# Fitting a nanobody to a DUF2577 surface

How does a binder cover hydrophobic side chains when amides and charges lie right beside them? Burying carbon is favorable, but a polar group that loses its water needs a new partner. This site on a DUF2577 domain-containing protein from Clostridium poses that problem, with leucine-bearing strands bordered by polar loops.

The target sequence: MNIKDPYVSILQHMQNQGKKFNPPSIDIGIVISPDPLTIKIGDLQLTKDNILAADFLLSNYKRKISIPSANATGSTTDGSITSITIPDAEMSFTDGLKKDDKLACLATSSEQIYIILCRVVSL

The starting binder, a 118-residue nanobody: QVQLQESGGGLVQPGGSLRLSCAASGSTSGIQTIGWYRQVPGKERELVATIAKRGSTDFADSARGRFTISRGNAKNTVYLQMNNLKPEDTAVYYCWSNVYQGRLYNTWGQGTQVTVSS

The two are predicted to dock like this:
Amino acid sequence: MNIKDPYVSILQHMQNQGKKFNPPSIDIGIVISPDPLTIKIGDLQLTKDNILAADFLLSNYKRKISIPSANATGSTTDGSITSITIPDAEMSFTDGLKKDDKLACLATSSEQIYIILCRVVSL
Amino acid sequence: QVQLQESGGGLVQPGGSLRLSCAASGSTSGIQTIGWYRQVPGKERELVATIAKRGSTDFADSARGRFTISRGNAKNTVYLQMNNLKPEDTAVYYCWSNVYQGRLYNTWGQGTQVTVSS
């Protein structure tokens, strides 16, 4: 007969109370498919309806940049280049998430949405 | 709890068609997305198609243009229409759902075999 062990009941209660006081933590996700985007966190499969991703992780993400003044070295047929100014340019990130990429993920307070913060790598 | 039951798998010749059905029962109000994964032995399950609660659909590249996904009139049944089937489509097809009831969780059907061979 399997009578519920009072020691196990106490341990289960302590685990439940401990969960209530634990702050949210970052989960490690893995890209299952980049298009359509699918990731897993542990055994939980997530599709894009439950995902938000940092915009710079997406393919063809673009940022405007400027370089007001910088030292440079170079040459032209007319002489040396000593400085460069880029008042308005666009930098494009041409790759995105790939299968098996590891991700730092954080659930929203409702735990309906997971935010992908960044790609992480093993050192 | 949400329970998923597949039907409609079988053997079909290349170029043929099959229609898979997935019936959802139980606490279906929490369903966010229903869809289909498939698994070839020795490989991980891969997404085939999804349909969200609001009706938007998404497809893997291998399925796009050949497969369609829809809800039945009662909205607790999802259909995967598979056309122009290829031997590469041979797999166990699982109905899958992403459900919110206090937390997100997945639920899976038992799987139905689709075999494409002459």

Numbering is sequential along each chain and follows no antibody scheme. Every structure and outcome here is a computed prediction, untested by experiment. Each round makes its swaps in the reference, the best design so far, and is compared with it.

## The rim and the target strand

Round 1. Introducing A52R/R103N lowers the predicted affinity. In the reference, A52 of CDR2 only grazes target D49, as R103 of CDR3 does target E111. An arginine near D49 looks attractive, but the variant has no reliable modelled placement, and neither swap can be blamed alone.

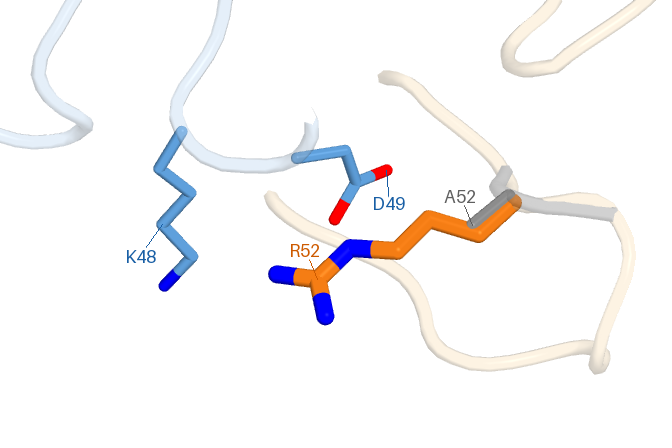
A52R overlaid on the reference pose near target K48 and D49, with the old side chain gray, the new one orange and target residues blue. In every panel, a dashed line is a polar contact in that particular model; the text counts only contacts that most of the models share.

Round 2. For binding, N106K is predicted to be strongly detrimental. N106 in CDR3 lies against target L44 and Q45 and hydrogen-bonds to the Q45 backbone. The variant's position is uncertain, but a long, charged lysine plausibly fits poorly so close to the strand.

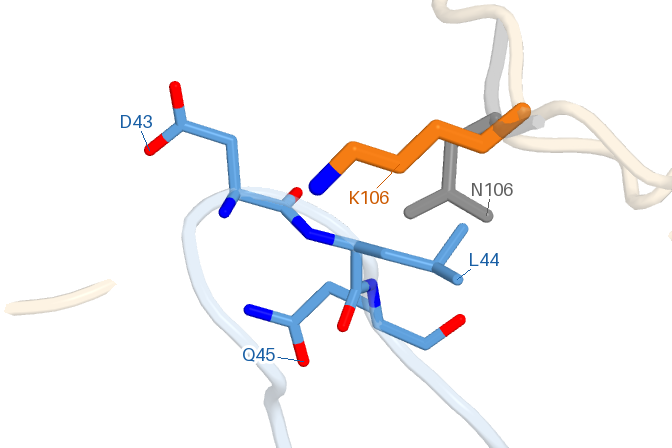
N106K overlaid on the reference pose beside target D43, L44 and Q45.

## CDR2, CDR3 and the polar loops

Round 3. A52N/Y100F likely favors complex formation. N52 reaches target D49 with close contact and a hydrogen bond, its amide a natural donor to a carboxylate. In CDR3, F100 keeps the ring against target Q112 but gives up tyrosine's hydrogen bond to the backbone of target S110. The swaps share the credit, and both enter the reference.

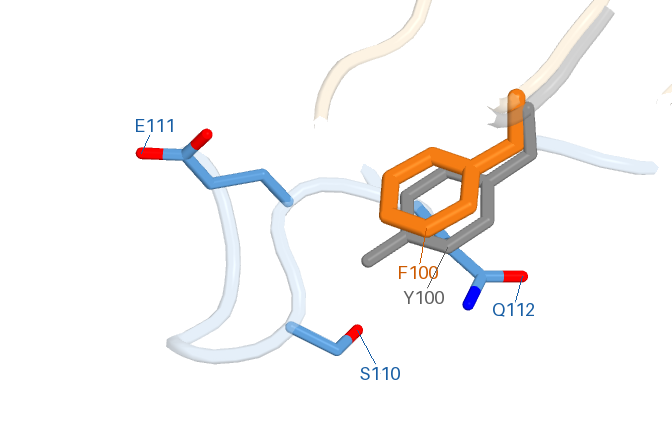
Y100F beside target S110, E111 and Q112.

Round 4. Calculations indicate that N98K strongly disfavors complex formation. N98 in CDR3 hydrogen-bonds to target N50, near the strand's leucines. No dependable pose emerges for the variant; the cost of burying a charge there is one possible reason.

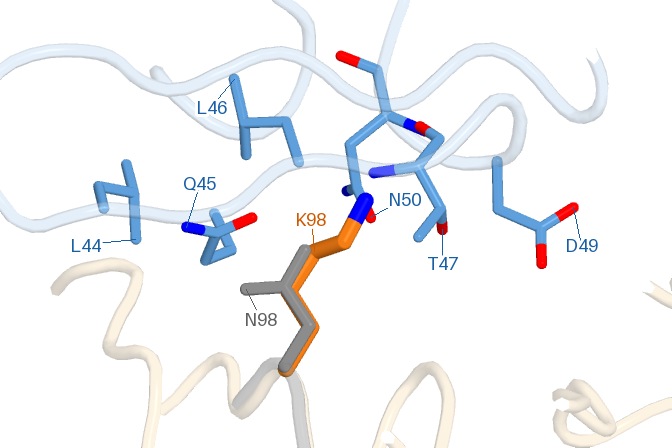
N98K overlaid on the reference pose near target L44, L46, D49 and N50.

Round 5. Against the reference, the D58N/R103L variant's predicted binding is much worse. D58 in CDR2 touches target P36 and forms a salt bridge with target K48, whereas neutral N58 merely rests against K48. Binder W96 also loses contact with target Q45. L103, like the arginine, hardly reaches target E111. The missing salt bridge is a reasonable suspect, but both swaps remove a charge.

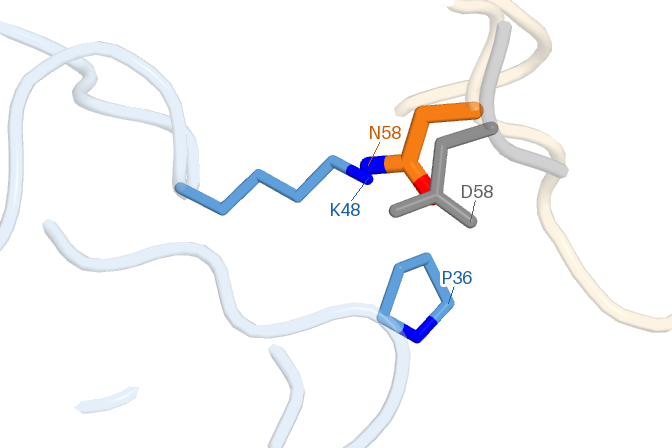
D58N beside target P36 and K48.

Round 6. N52T/N98L yields a binder predicted to be about equivalent to the reference, and is not kept. T52 still touches target D49, without the hydrogen bond. L98 trades its predecessor's hydrogen bond for packing against target L46 and N50. Elsewhere, binder T33 loses its bond to target D49, and binder L104 its contact with target N50. New packing may offset these losses.

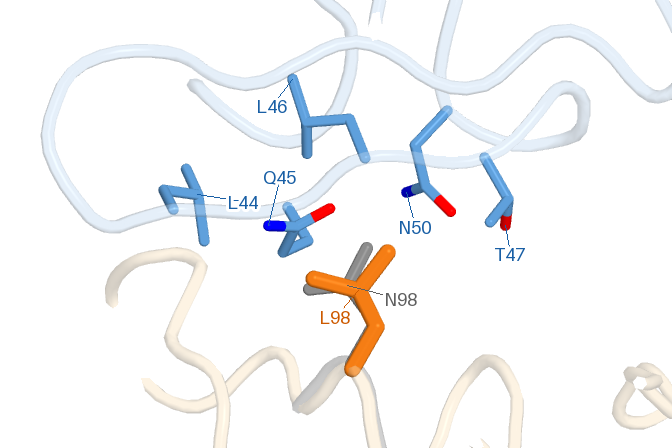
N98L among target L44, Q45, L46, T47 and N50.

## CDR3 along the strands

Round 7. Introducing L104H sharply lowers the predicted affinity. In the reference, L104 nestles against target N50, Q112 and Y114. The variant cannot be placed with confidence, and histidine's flat, polar ring may be a poor substitute for leucine's branched hydrocarbon.

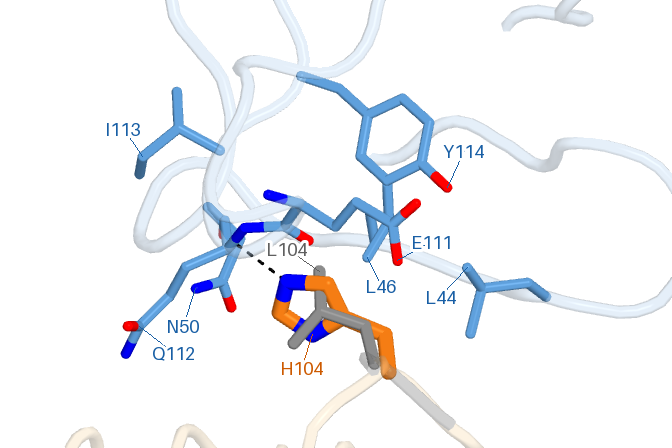
L104H near target L44, N50, Q112 and Y114.

Round 8. For binding, F59P/L104N is computed to be highly detrimental, and no trustworthy pose results. Asparagine is near leucine in size but would offer target Y114 a polar amide. Binder F59 only brushes target P36, yet proline could distort the CDR2 backbone, so either swap may contribute.

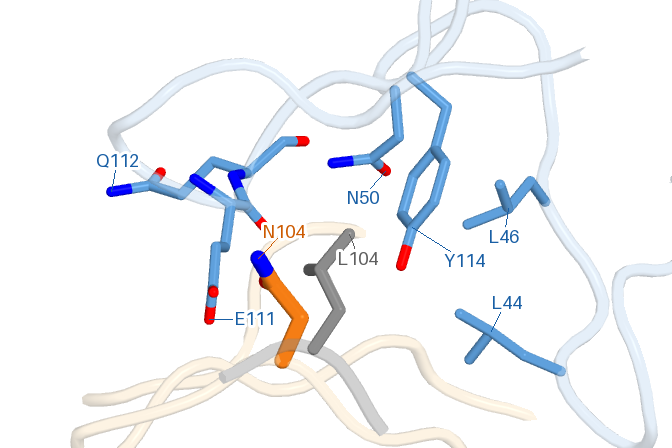
L104N overlaid on the reference pose near target N50, Q112 and Y114.

Round 9. L104D likely disfavors complex formation by a wide margin. Its contacts are unresolved, but it would replace leucine's packing with a partly buried carboxylate near target E111. Together, the swaps at position 104 suggest a need for a nonpolar side chain.

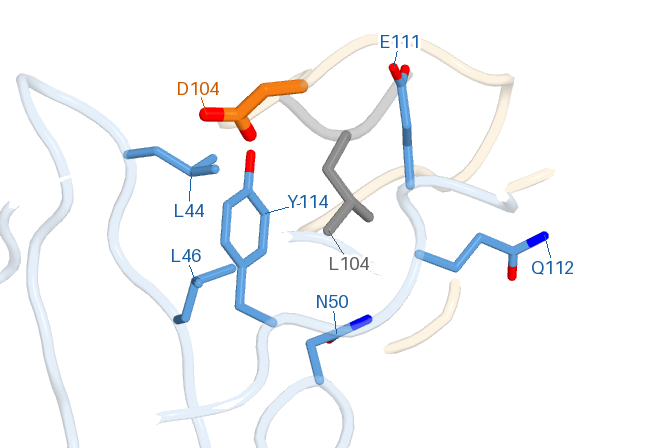
L104D overlaid on the reference pose near target L44, E111 and Y114.

Round 10. Calculations indicate that N106S is roughly neutral, so N106 stays. Serine loses the packing against target Q45 but keeps the hydrogen bond to its backbone and the contact with target L44. Binder N98 gains a bond to that same backbone. Given the lysine result, a compact hydrogen-bonding side chain seems to be what matters.

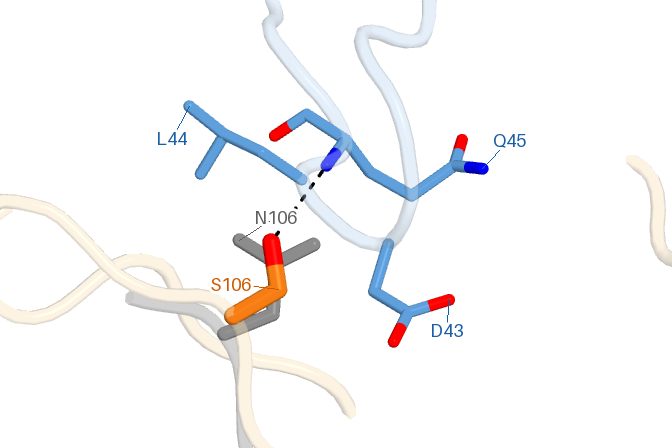
N106S beside target D43, L44 and Q45.

## The CDR1 side

Round 11. Compared with the reference, the T33I variant's modelled binding is far worse. Threonine's hydrogen bond to target D49 gives way to simple contact, and the binder shifts on the target. That bond also vanishes in round 6 at no net cost, so extra nonpolar bulk beside the carboxylate may be the larger problem.

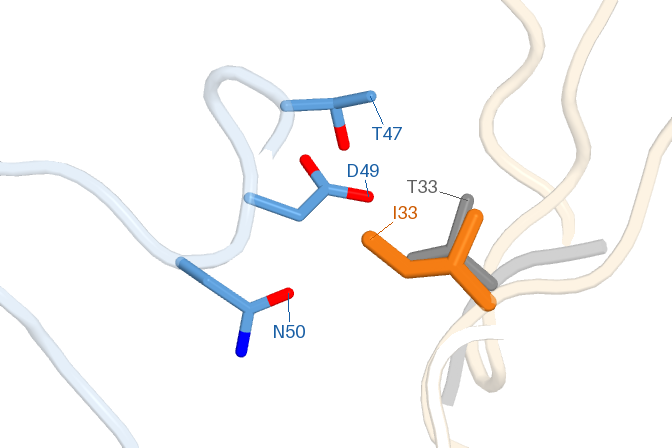
T33I beside target T47, D49 and N50.

Round 12. Q32Y/T33A yields a much looser binder in the prediction, with no credible pose. In the reference, Q32 hydrogen-bonds to target N50 and Q112, and T33 to target D49. A bulky ring and a methyl group are unlikely to reproduce this network, though their separate effects are unknown.

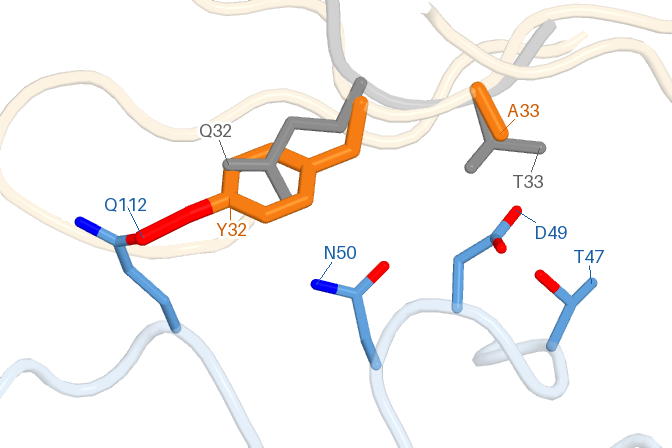
Q32Y/T33A near target T47, D49, N50 and Q112.

## The center and its charged flanks

Round 13. Introducing D58F/N98H greatly lowers the expected affinity. Phenylalanine cannot form the salt bridge to target K48, and histidine puts a larger polar group where asparagine bonds to target N50. Without a reliable structure, the contacts cannot apportion the loss.

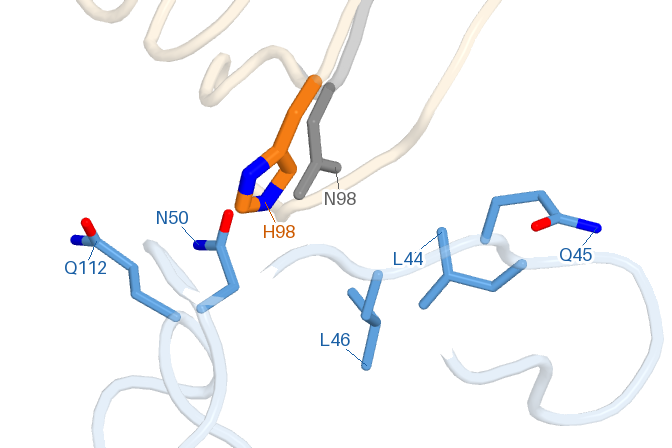
N98H overlaid on the reference pose near target L46, N50 and Q112.

Round 14. For binding, R103E is predicted to be severely detrimental, leaving the pose uncertain. The arginine's marginal contact with target E111 does not explain this. Repulsion from that glutamate might, and every variant lacking the positive charge at 103 fares worse, although only this one isolates the position.

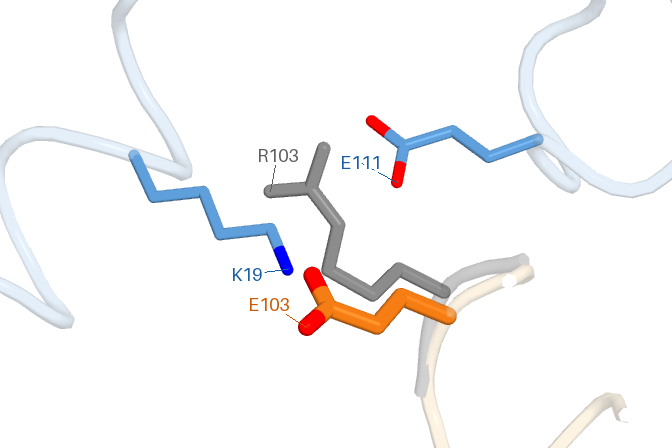
R103E overlaid on the reference pose with target K19 and E111.

Round 15. N98I likely favors complex formation strongly, and it joins the reference. Isoleucine replaces the hydrogen bond to target N50 with packing against target L46 and N50. The gain comes even though binder T33 loses its bond to target D49, and binder D58 keeps its salt bridge to target K48 without the accompanying packing. Covering L46 with hydrocarbon seems to outweigh these losses. Leucine reaches the same residues in round 6, so that tie could reflect either its different shape or the accompanying N52T.

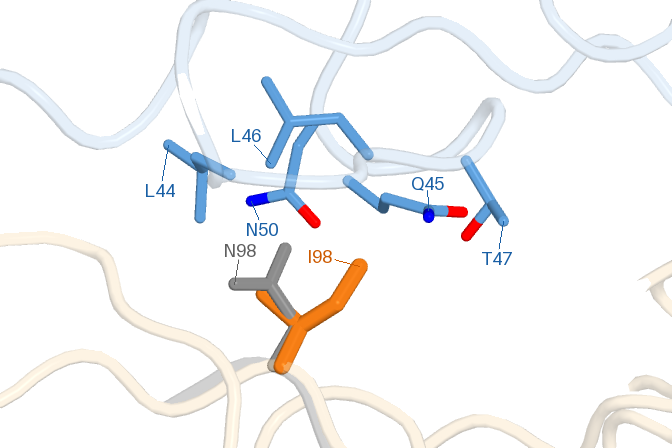
N98I among target L44, Q45, L46, T47 and N50.

Round 16. Against the new reference, the D58E variant's predicted binding is about the same, and D58 stays. Glutamate exchanges contact with target P36 for contact with target K48 and preserves the salt bridge. Charge appears to matter more here than length.

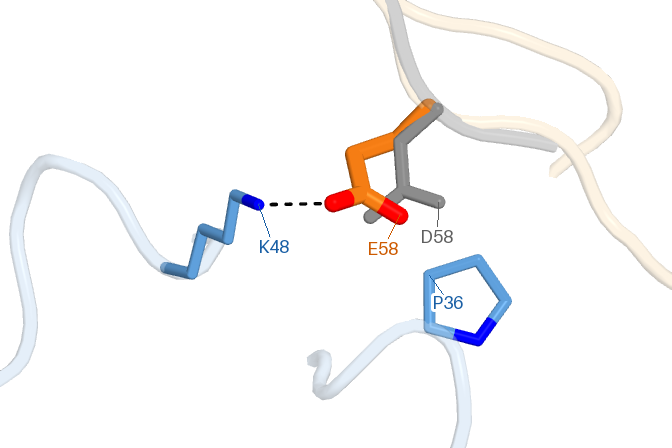
D58E beside target P36 and K48.

## The whole interface

The best design is A52N/N98I/Y100F. It is predicted to bind far better than the start, with moderate confidence in the modelled interface.

Its sequence: QVQLQESGGGLVQPGGSLRLSCAASGSTSGIQTIGWYRQVPGKERELVATINKRGSTDFADSARGRFTISRGNAKNTVYLQMNNLKPEDTAVYYCWSIVFQGRLYNTWGQGTQVTVSS

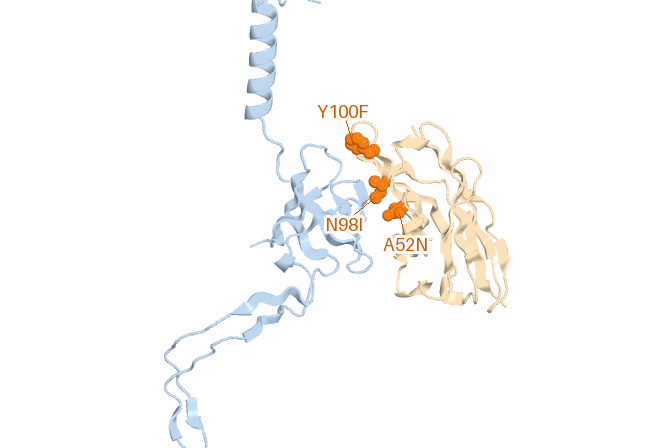
The final complex, with the target pale blue, the binder pale orange and the A52N/N98I/Y100F side chains as orange spheres.

The predictions favor a nonpolar CDR3 center, with I98 against target L46 and N50, and L104 against target L44, Q112 and Y114. Aromatic binder residues add contact: W96 and framework Y37 meet target Q45, and F100 meets target Q112.

Around that center, they favor matched polar partners. Binder Q32 bonds to target N50 and Q112, binder N52 to target D49, and asparagine or serine at 106 to the target Q45 backbone. An acidic residue at 58 pairs with target K48, while framework E44, never varied, pairs with target K99.

They argue against polar or charged replacements at binder position 104, lysine at 98 or 106, nonpolar bulk at 33, and reversing the charge of R103, however slight its contact looks.